The surface this nanobody covers on acyl-coenzyme A thioesterase THEM4, from Alphaproteobacteria, is made of one face of a helix, a nearby strand and the loops around them. Along the helix, small side chains sit among large aromatic ones, while the strand mixes nonpolar and polar residues.

The target sequence is: MWVLDRHCNGMGFLHGGMICAFSDSALAWAVWSATGKMSVTLKLTMEFMDIVREGSWLEAHPHVTLIDGDHVHVTARLVKEDGGIAARADAIFRTLRRKA

The starting nanobody is: EVQLLESGGGEVQPGGSLRLSCAASGFTLSDYSMSWYRQAPGKQREWVSTIFRLGFLMYAESVKGRFTISRDNAKNTLYLQMSSLRAEDTAVYYCAKHSTRRLFPTPFDEPLLYWGQGTLVTVKP

Here is the predicted structure of the unmutated complex.
Amino acid sequence: MWVLDRHCNGMGFLHGGMICAFSDSALAWAVWSATGKMSVTLKLTMEFMDIVREGSWLEAHPHVTLIDGDHVHVTARLVKEDGGIAARADAIFRTLRRKA
Amino acid sequence: EVQLLESGGGEVQPGGSLRLSCAASGFTLSDYSMSWYRQAPGKQREWVSTIFRLGFLMYAESVKGRFTISRDNAKNTLYLQMSSLRAEDTAVYYCAKHSTRRLFPTPFDEPLLYWGQGTLVTVKP
């Protein structure tokens, strides 16, 4: 992803909130891919390990670590163009029943 | 009218490479999140990769490190570069347009996806 000025704070760094929003979406896609079910985020934990500057490239690599009934544990690495890790996300999602 | 036209499929040996293209018309591709899906014979359609509006990328675990999603905004075209292909990658590949302009749509935010016709990738045994 090319980070634009409007995604950044006044120092030219990508806002942590934007990284959180990206991670939550990526994790939701992994949960849906693994279960085929709608879900909601119960817990999202972020570890910010490096700064992300304007003009940087960012990728998410999510995967499910455990399915325990209707609770799905997922993790993602957010990697920069050079292969460095910018952040790690861990979450618990709760799957919802099929609509009748 | 939204139209998506996949091309670039074909037969390939294990370990080989292919580049799939998805020509989009009726909308500006960079205004929406775009995804690749695939469907092997007799199986459910499987998510492969997504590029979000701002260029954030996401890959399914099964293709991580082997496939690269990209787009060319000037040509209004989405790509999937596939390498290190395996027999289990044999499928019809579809590109899909997300209907929302949200920056980070989830599967649950999307009321409707638009699909292309698909292009067949066959990886020989």

Residues are numbered sequentially along each chain, without an antibody numbering scheme. Each step makes one or more substitutions in the parent, the best design so far, and is compared with it. All structures and binding effects here are computed, and it would take experiments to confirm them.

Step 1 applies p.Phe52Tyr/p.Phe56Tyr/p.Leu57Asp to CDR2, the nanobody's second binding loop. The starting design cannot be placed reliably on the target, so the old residues have no known partners. The variant is predicted to bind more weakly. Its placement is also uncertain, leaving no contacts to explain why this more polar loop fares worse.

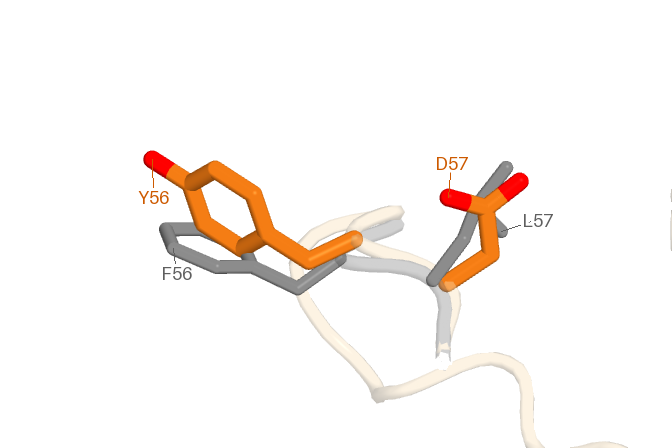
Close-up of p.Phe56Tyr/p.Leu57Asp with the parent laid onto the new pose, old side chains in gray and new in orange; target residues, blue in other close-ups, are too distant to appear. Dashes in these pictures mark polar contacts in a single prediction; only those that persist from model to model count as bonds in the text.

Step 2 changes one of those residues alone with p.Phe56Ile, again with no dependable view of what the ring touches. Trading it for a branched side chain is predicted to impair binding. The complex remains unresolved, so the reason is unclear, and the starting design stays the parent.

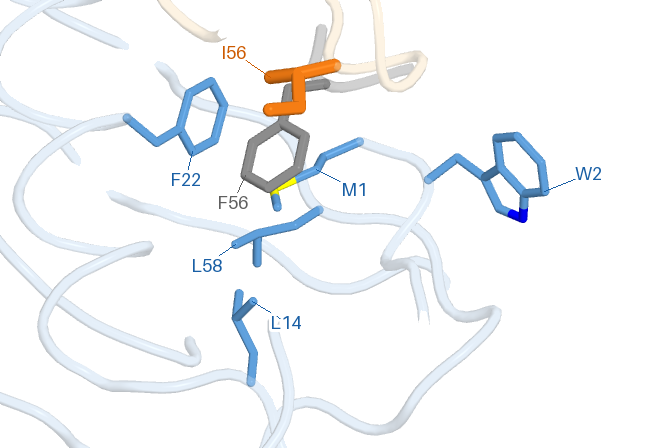
The p.Phe56Ile substitution beside target Met1, Trp2, Leu14, Phe22 and Leu58.

In step 3, p.Leu54Ile moves the branch point of another CDR2 side chain whose partners are unknown. This design is predicted to bind more tightly and becomes the parent. It now has a credible pose, in which Ile54 just grazes Met18 on the target helix. So light a touch explains little, though branching nearer the backbone may favor a useful loop shape.

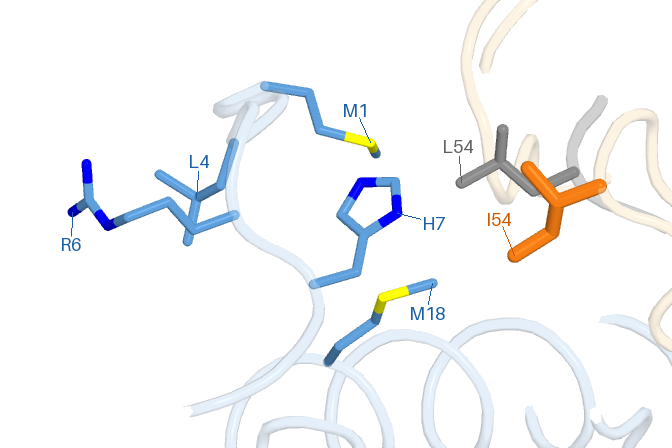
The p.Leu54Ile substitution with target Met1, Leu4, Arg6, His7 and Met18.

Step 4, p.Ile54Phe, puts a ring where isoleucine brushes target Met18. The result is predicted to bind much more weakly. A reliable pose is lost again, which suggests that this spot accommodates a large aromatic group poorly.

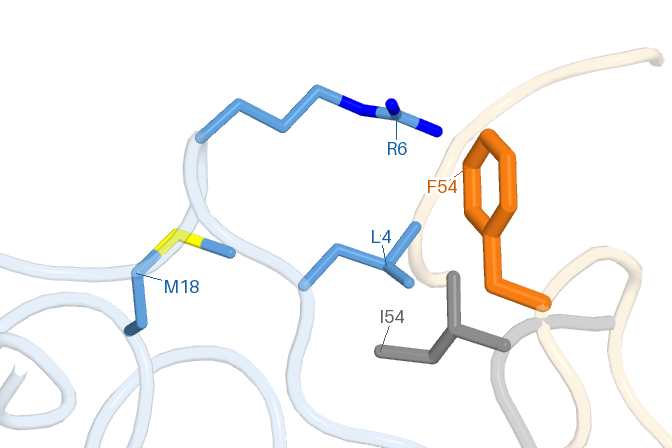
Target Leu4, Arg6 and Met18 around p.Ile54Phe.

Step 5 makes p.Met58Ile in CDR2, where methionine lies against target Ala26 and Trp29 on the helix and Ala60 on the strand. The substitution is predicted to improve binding greatly and is carried forward. Ile58 keeps those partners and adds target Phe22, while the nanobody's framework residue Trp47 gains contact with target Trp32 and Ser33. A compact, less flexible side chain probably fits better between helix and strand.

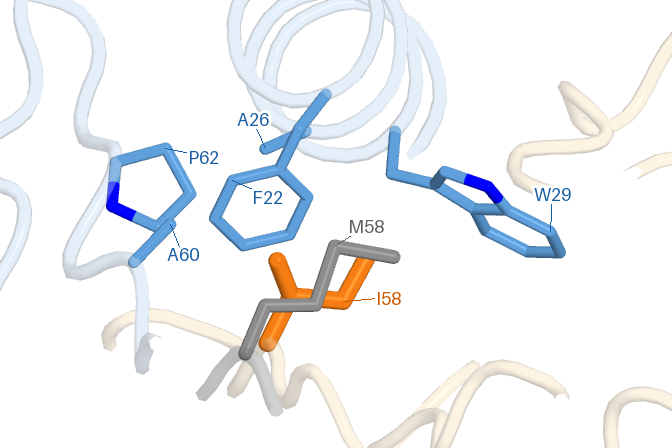
The p.Met58Ile substitution among target Phe22, Ala26, Trp29, Ala60 and Pro62.

Step 6 moves to the third binding loop, CDR3, with p.Phe104Tyr. The old ring rests on target Met18, Ala21 and Phe22, and the residue's backbone hydrogen-bonds to target Ser25. Adding a hydroxyl is predicted to impair binding severely. Tyrosine keeps all these contacts, so they do not explain the loss. One possibility is the cost of burying a polar group in a nonpolar patch.

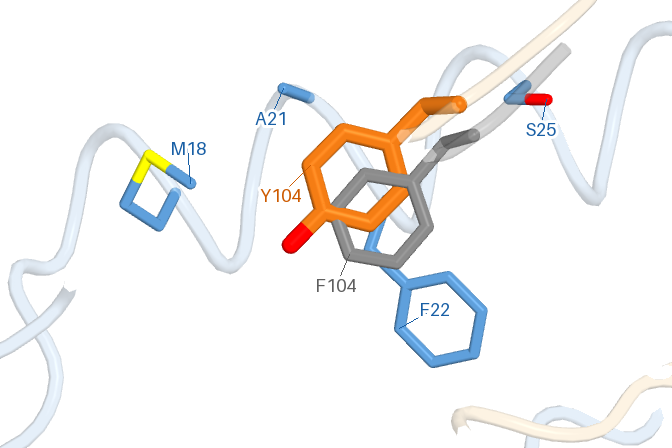
A view of p.Phe104Tyr with target Met18, Ala21, Phe22 and Ser25.

Step 7 combines p.Phe52Trp/p.Gly55Lys/p.Tyr59Thr in CDR2. In the parent, Phe52 meets target Phe22, Gly55 skims target Trp57 and Leu58, and Tyr59 leans on target Glu59. The variant is predicted to bind far more weakly. Trp52 spreads over more of the helix and Lys55 meets target Trp57, but Thr59 has no lasting partner. Binder Phe56 also loses target Trp57, and Ile58 loses target Phe22 and Ala60. The added bulk may displace these neighbors, although no single substitution can be blamed.

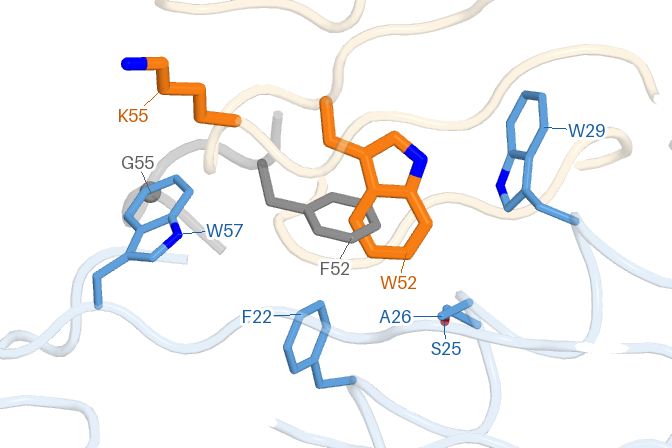
The p.Phe52Trp/p.Gly55Lys substitutions with target Phe22, Ser25, Ala26, Trp29 and Trp57.

Step 8 is p.Ile54Gly/p.Ile58Met/p.Pro111Gly. Ile54 grazes target Met18, Ile58 sits between helix and strand, and Pro111 in CDR3 makes no consistent contact. Together the changes are predicted to impair binding strongly. Gly54 lightly touches target Trp2 and Val3, Met58 lacks the contact with target Phe22, and Gly111 stays unengaged. Binder Trp47 and Phe56 lose target Trp32 and Trp57, respectively. Undoing step 5 probably contributes, and the glycines may loosen the loops.

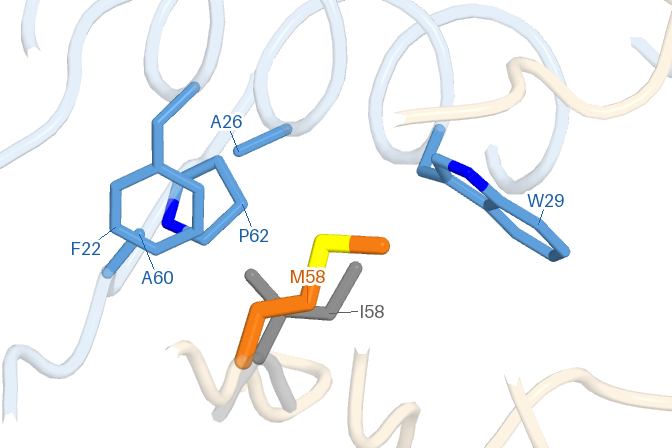
Target Phe22, Ala26, Trp29, Ala60 and Pro62 surrounding p.Ile58Met.

Step 9 brings p.Tyr59Trp/p.Leu103Phe/p.Phe108Ser. Tyr59 contacts target Glu59, while in CDR3 Leu103 brushes target Met18 and Phe108 lies against target Trp32, Lys37 and Met38. This design is predicted to bind much more weakly. Trp59 keeps its partner and Phe103 presses more fully on Met18, but Ser108 scarcely reaches Met38. Losing the ring at 108 is a plausible cause, though it is not tested alone.

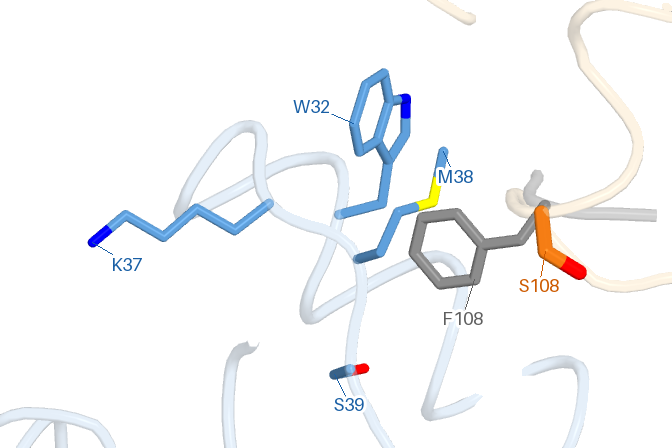
The p.Phe108Ser substitution next to target Trp32, Lys37, Met38 and Ser39.

In step 10, p.Phe56Ser replaces a CDR2 ring nestled among target Leu14, Phe22, Trp57 and Leu58. The change is predicted to impair binding sharply. Ser56 touches only target Met1 and Phe22, and binder Ile54 picks up contacts with target Met1 and Trp2. Meanwhile, binder Leu57 loses its backbone hydrogen bond to target Leu58, and Ile58 loses target Phe22 and Ala60. The ring seems to hold this whole stretch against the strand.

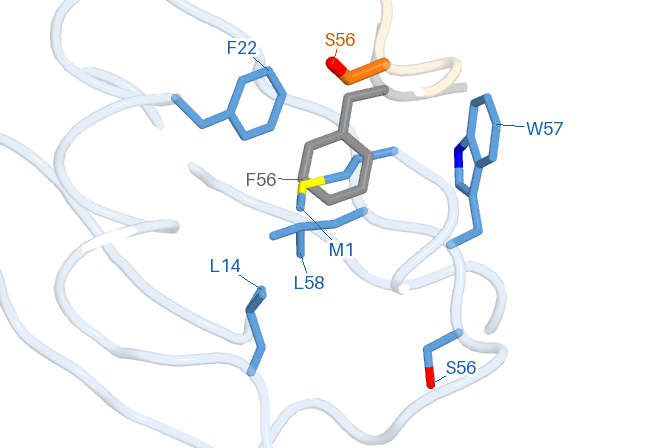
A view of p.Phe56Ser with target Met1, Leu14, Phe22, Ser56, Trp57 and Leu58.

Step 11 introduces p.Phe52Thr/p.Leu103Lys/p.Phe108Tyr. Phe52 rests on target Phe22, Leu103 skims target Met18, and Phe108 covers target Trp32, Lys37 and Met38. The combination is predicted to bind more tightly, making it the new parent. Thr52 and Lys103 only brush Phe22 and Met18, respectively, while Tyr108 keeps Trp32 and Met38 and hydrogen-bonds to target Ser39. Elsewhere, binder Tyr59 gains a backbone hydrogen bond with target Ala60, Ile58 gains target Pro62 and leaves Trp29, and binder Trp47 releases target Trp32 and Ser33. The new hydrogen bonds may underlie the gain, but the substitutions cannot be credited separately.

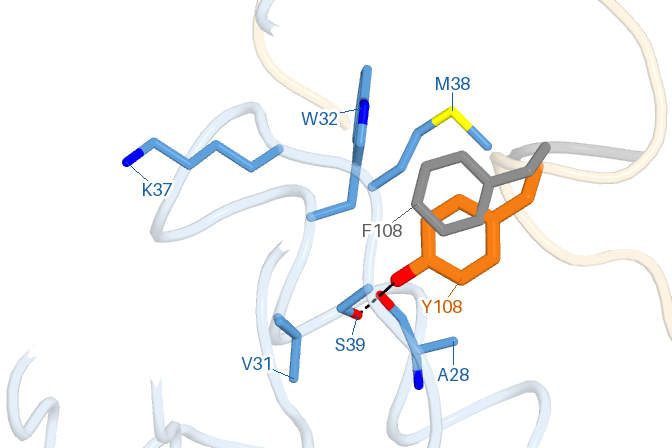
The p.Phe108Tyr substitution among target Ala28, Val31, Trp32, Lys37, Met38 and Ser39.

Step 12 tests p.Ile58Met in this parent, where isoleucine contacts target Phe22, Ala26 and Pro62. With methionine, the nanobody is predicted to bind more weakly. Met58 lies along the helix at target Phe22, Ser25, Ala26 and Trp29, leaving Pro62 to binder Trp47, and binder Phe56 loses target Trp57. As in step 5, the branched shape appears to fit better, even though methionine finds plenty to touch.

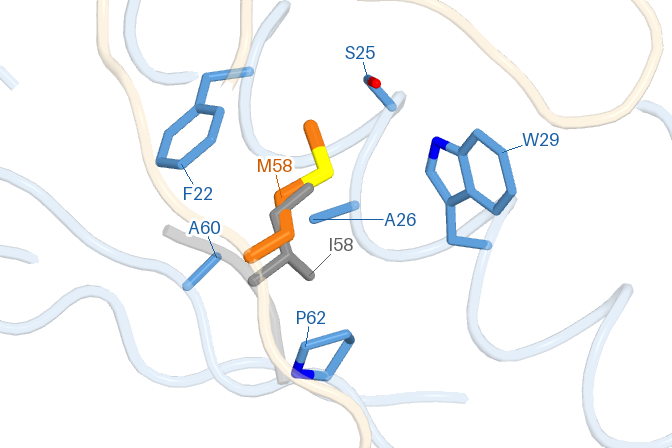
Target Phe22, Ser25, Ala26, Trp29, Ala60 and Pro62 around p.Ile58Met.

Step 13, p.Phe104Val, shrinks the CDR3 side chain that covers target Met18, Ala21 and Phe22. This is predicted to impair binding greatly. Valine contacts target Phe22 and Ser25 but misses Met18 and Ala21, so it is probably too short to fill the site.

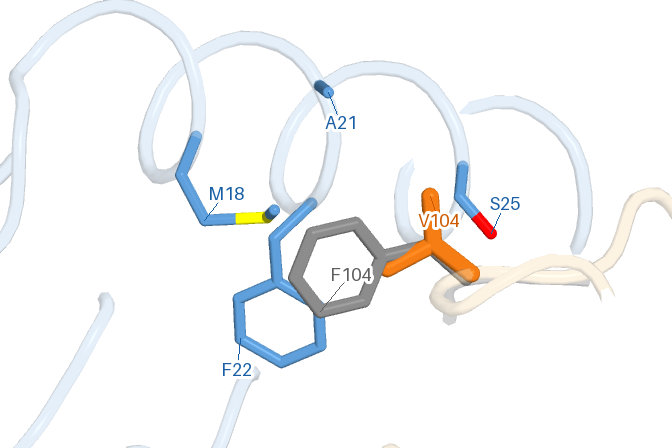
The p.Phe104Val substitution beside target Met18, Ala21, Phe22 and Ser25.

Step 14 makes p.Thr50Phe/p.Phe104Leu/p.Tyr108Thr. Thr50 in CDR2 just reaches target Trp29, Phe104 occupies its helix patch, and Tyr108 engages target Trp32, Met38 and Ser39. The variant is predicted to bind far more weakly. No trustworthy pose emerges, so contacts cannot tell whether the missing CDR3 rings or the extra bulk at 50 matters more.

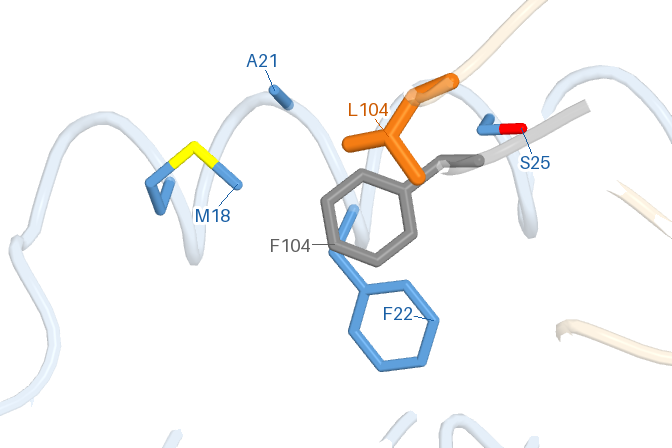
A view of p.Phe104Leu with target Met18, Ala21, Phe22 and Ser25.

In step 15, p.Ile58Ala leaves a methyl group where isoleucine meets target Phe22, Ala26 and Pro62. The substitution is predicted to impair binding severely. The nanobody can no longer be placed with confidence, suggesting that it depends on filling the space between helix and strand.

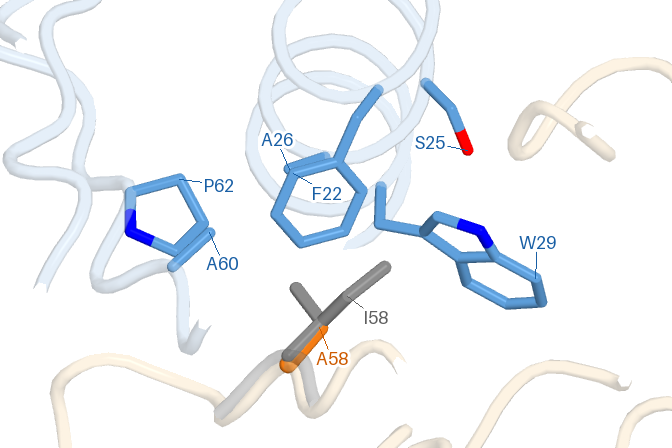
The p.Ile58Ala variant laid onto the parent's pose, with target Phe22, Ser25, Ala26, Trp29, Ala60 and Pro62.

Step 16 applies p.Ile58Trp/p.Tyr59Ser/p.His98Phe. Ile58 occupies that same space, Tyr59 contacts target Glu59 and bonds through its backbone to Ala60, and His98 in CDR3 rests on target Trp29. The resulting nanobody is predicted to bind much more weakly. Its pose is uncertain. Tryptophan may be too large for position 58, but either accompanying change could also be responsible.

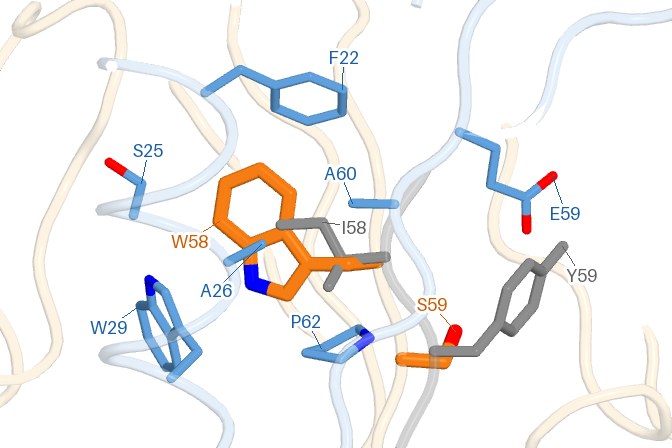
The p.Ile58Trp/p.Tyr59Ser substitutions with target Phe22, Ala26, Trp29, Glu59, Ala60 and Pro62.

Step 17 uses p.His98Asn to replace the ring lying on target Trp29 with a smaller amide. That exchange is predicted to impair binding strongly. Asn98 makes only glancing contact with Trp29, although binder Thr50 now packs against that ring and Trp47 regains target Trp32 and Ser33. Histidine's ring-to-ring contact may be worth more than these replacements.

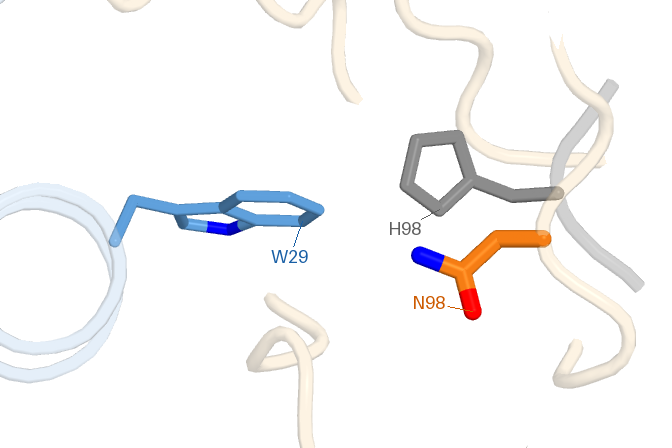
The p.His98Asn substitution next to target Trp29.

Step 18, p.Phe104Trp, enlarges the ring over target Met18, Ala21 and Phe22. This variant is predicted to bind far more weakly. Trp104 keeps those partners and adds target Ser25, while in CDR2 Gly55 forms a backbone hydrogen bond with target Met1 and Phe56 loses target Trp57. The larger ring may fit only by shifting the rest of the nanobody.

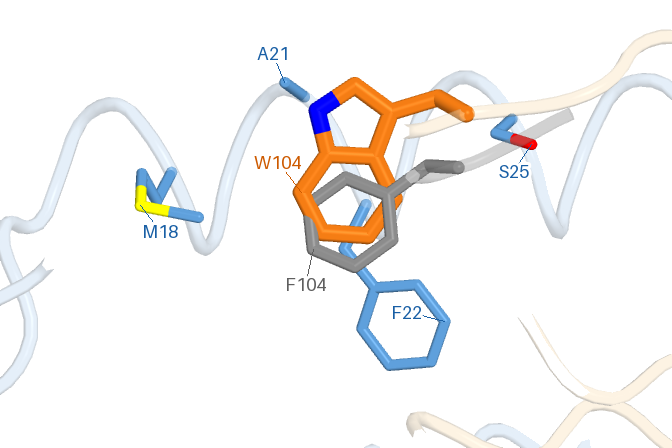
Target Met18, Ala21, Phe22 and Ser25 around p.Phe104Trp.

The best design overall is the one from step 11, carrying p.Phe52Thr/p.Leu54Ile/p.Met58Ile/p.Leu103Lys/p.Phe108Tyr. It is predicted to bind much more tightly than the starting nanobody, and its interface is modelled with confidence.

Its sequence is: EVQLLESGGGEVQPGGSLRLSCAASGFTLSDYSMSWYRQAPGKQREWVSTITRIGFLIYAESVKGRFTISRDNAKNTLYLQMSSLRAEDTAVYYCAKHSTRRKFPTPYDEPLLYWGQGTLVTVKP

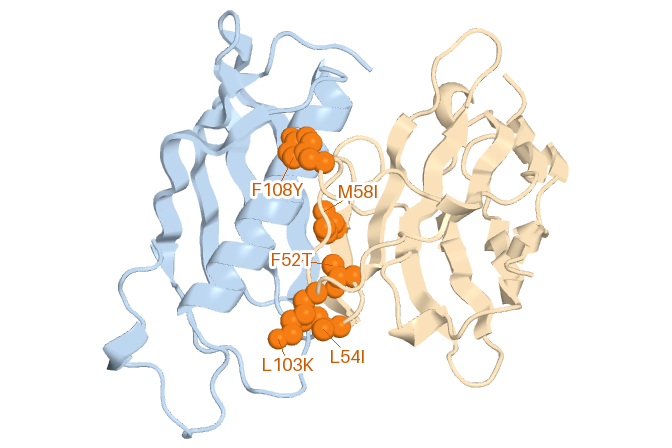
The whole final complex, with the target pale blue, the nanobody pale orange and side chains that differ from the start as orange spheres.

The predictions favor a binder that pairs CDR2 with the target strand and lays CDR3 over the helix. Binder Leu57 forms backbone hydrogen bonds with target Leu58 and Ala60, and Tyr59 also bonds to Ala60. That pairing is best supported by phenylalanine at 56 and a medium-sized, branched hydrophobic residue at 58, where isoleucine outperforms methionine and alanine. Isoleucine is also preferred at 54, beside target Met18. Farther along the strand, framework Glu61 and Lys64 meet target His63 and His61.

On the helix, the models favor phenylalanine at binder position 104 against target Met18, Ala21 and Phe22, and histidine at 98 against target Trp29, which binder Trp47, Pro105 and Pro107 also contact. An aromatic residue at 108 appears to suit target Trp32 and Met38, with tyrosine adding a bond to Ser39, though that evidence comes only from combined substitutions. The predictions argue against shrinking binder positions 56, 58, 98 or 104, placing phenylalanine at 54, or making the ring at 104 larger or more polar, even when the new side chain touches more of the target.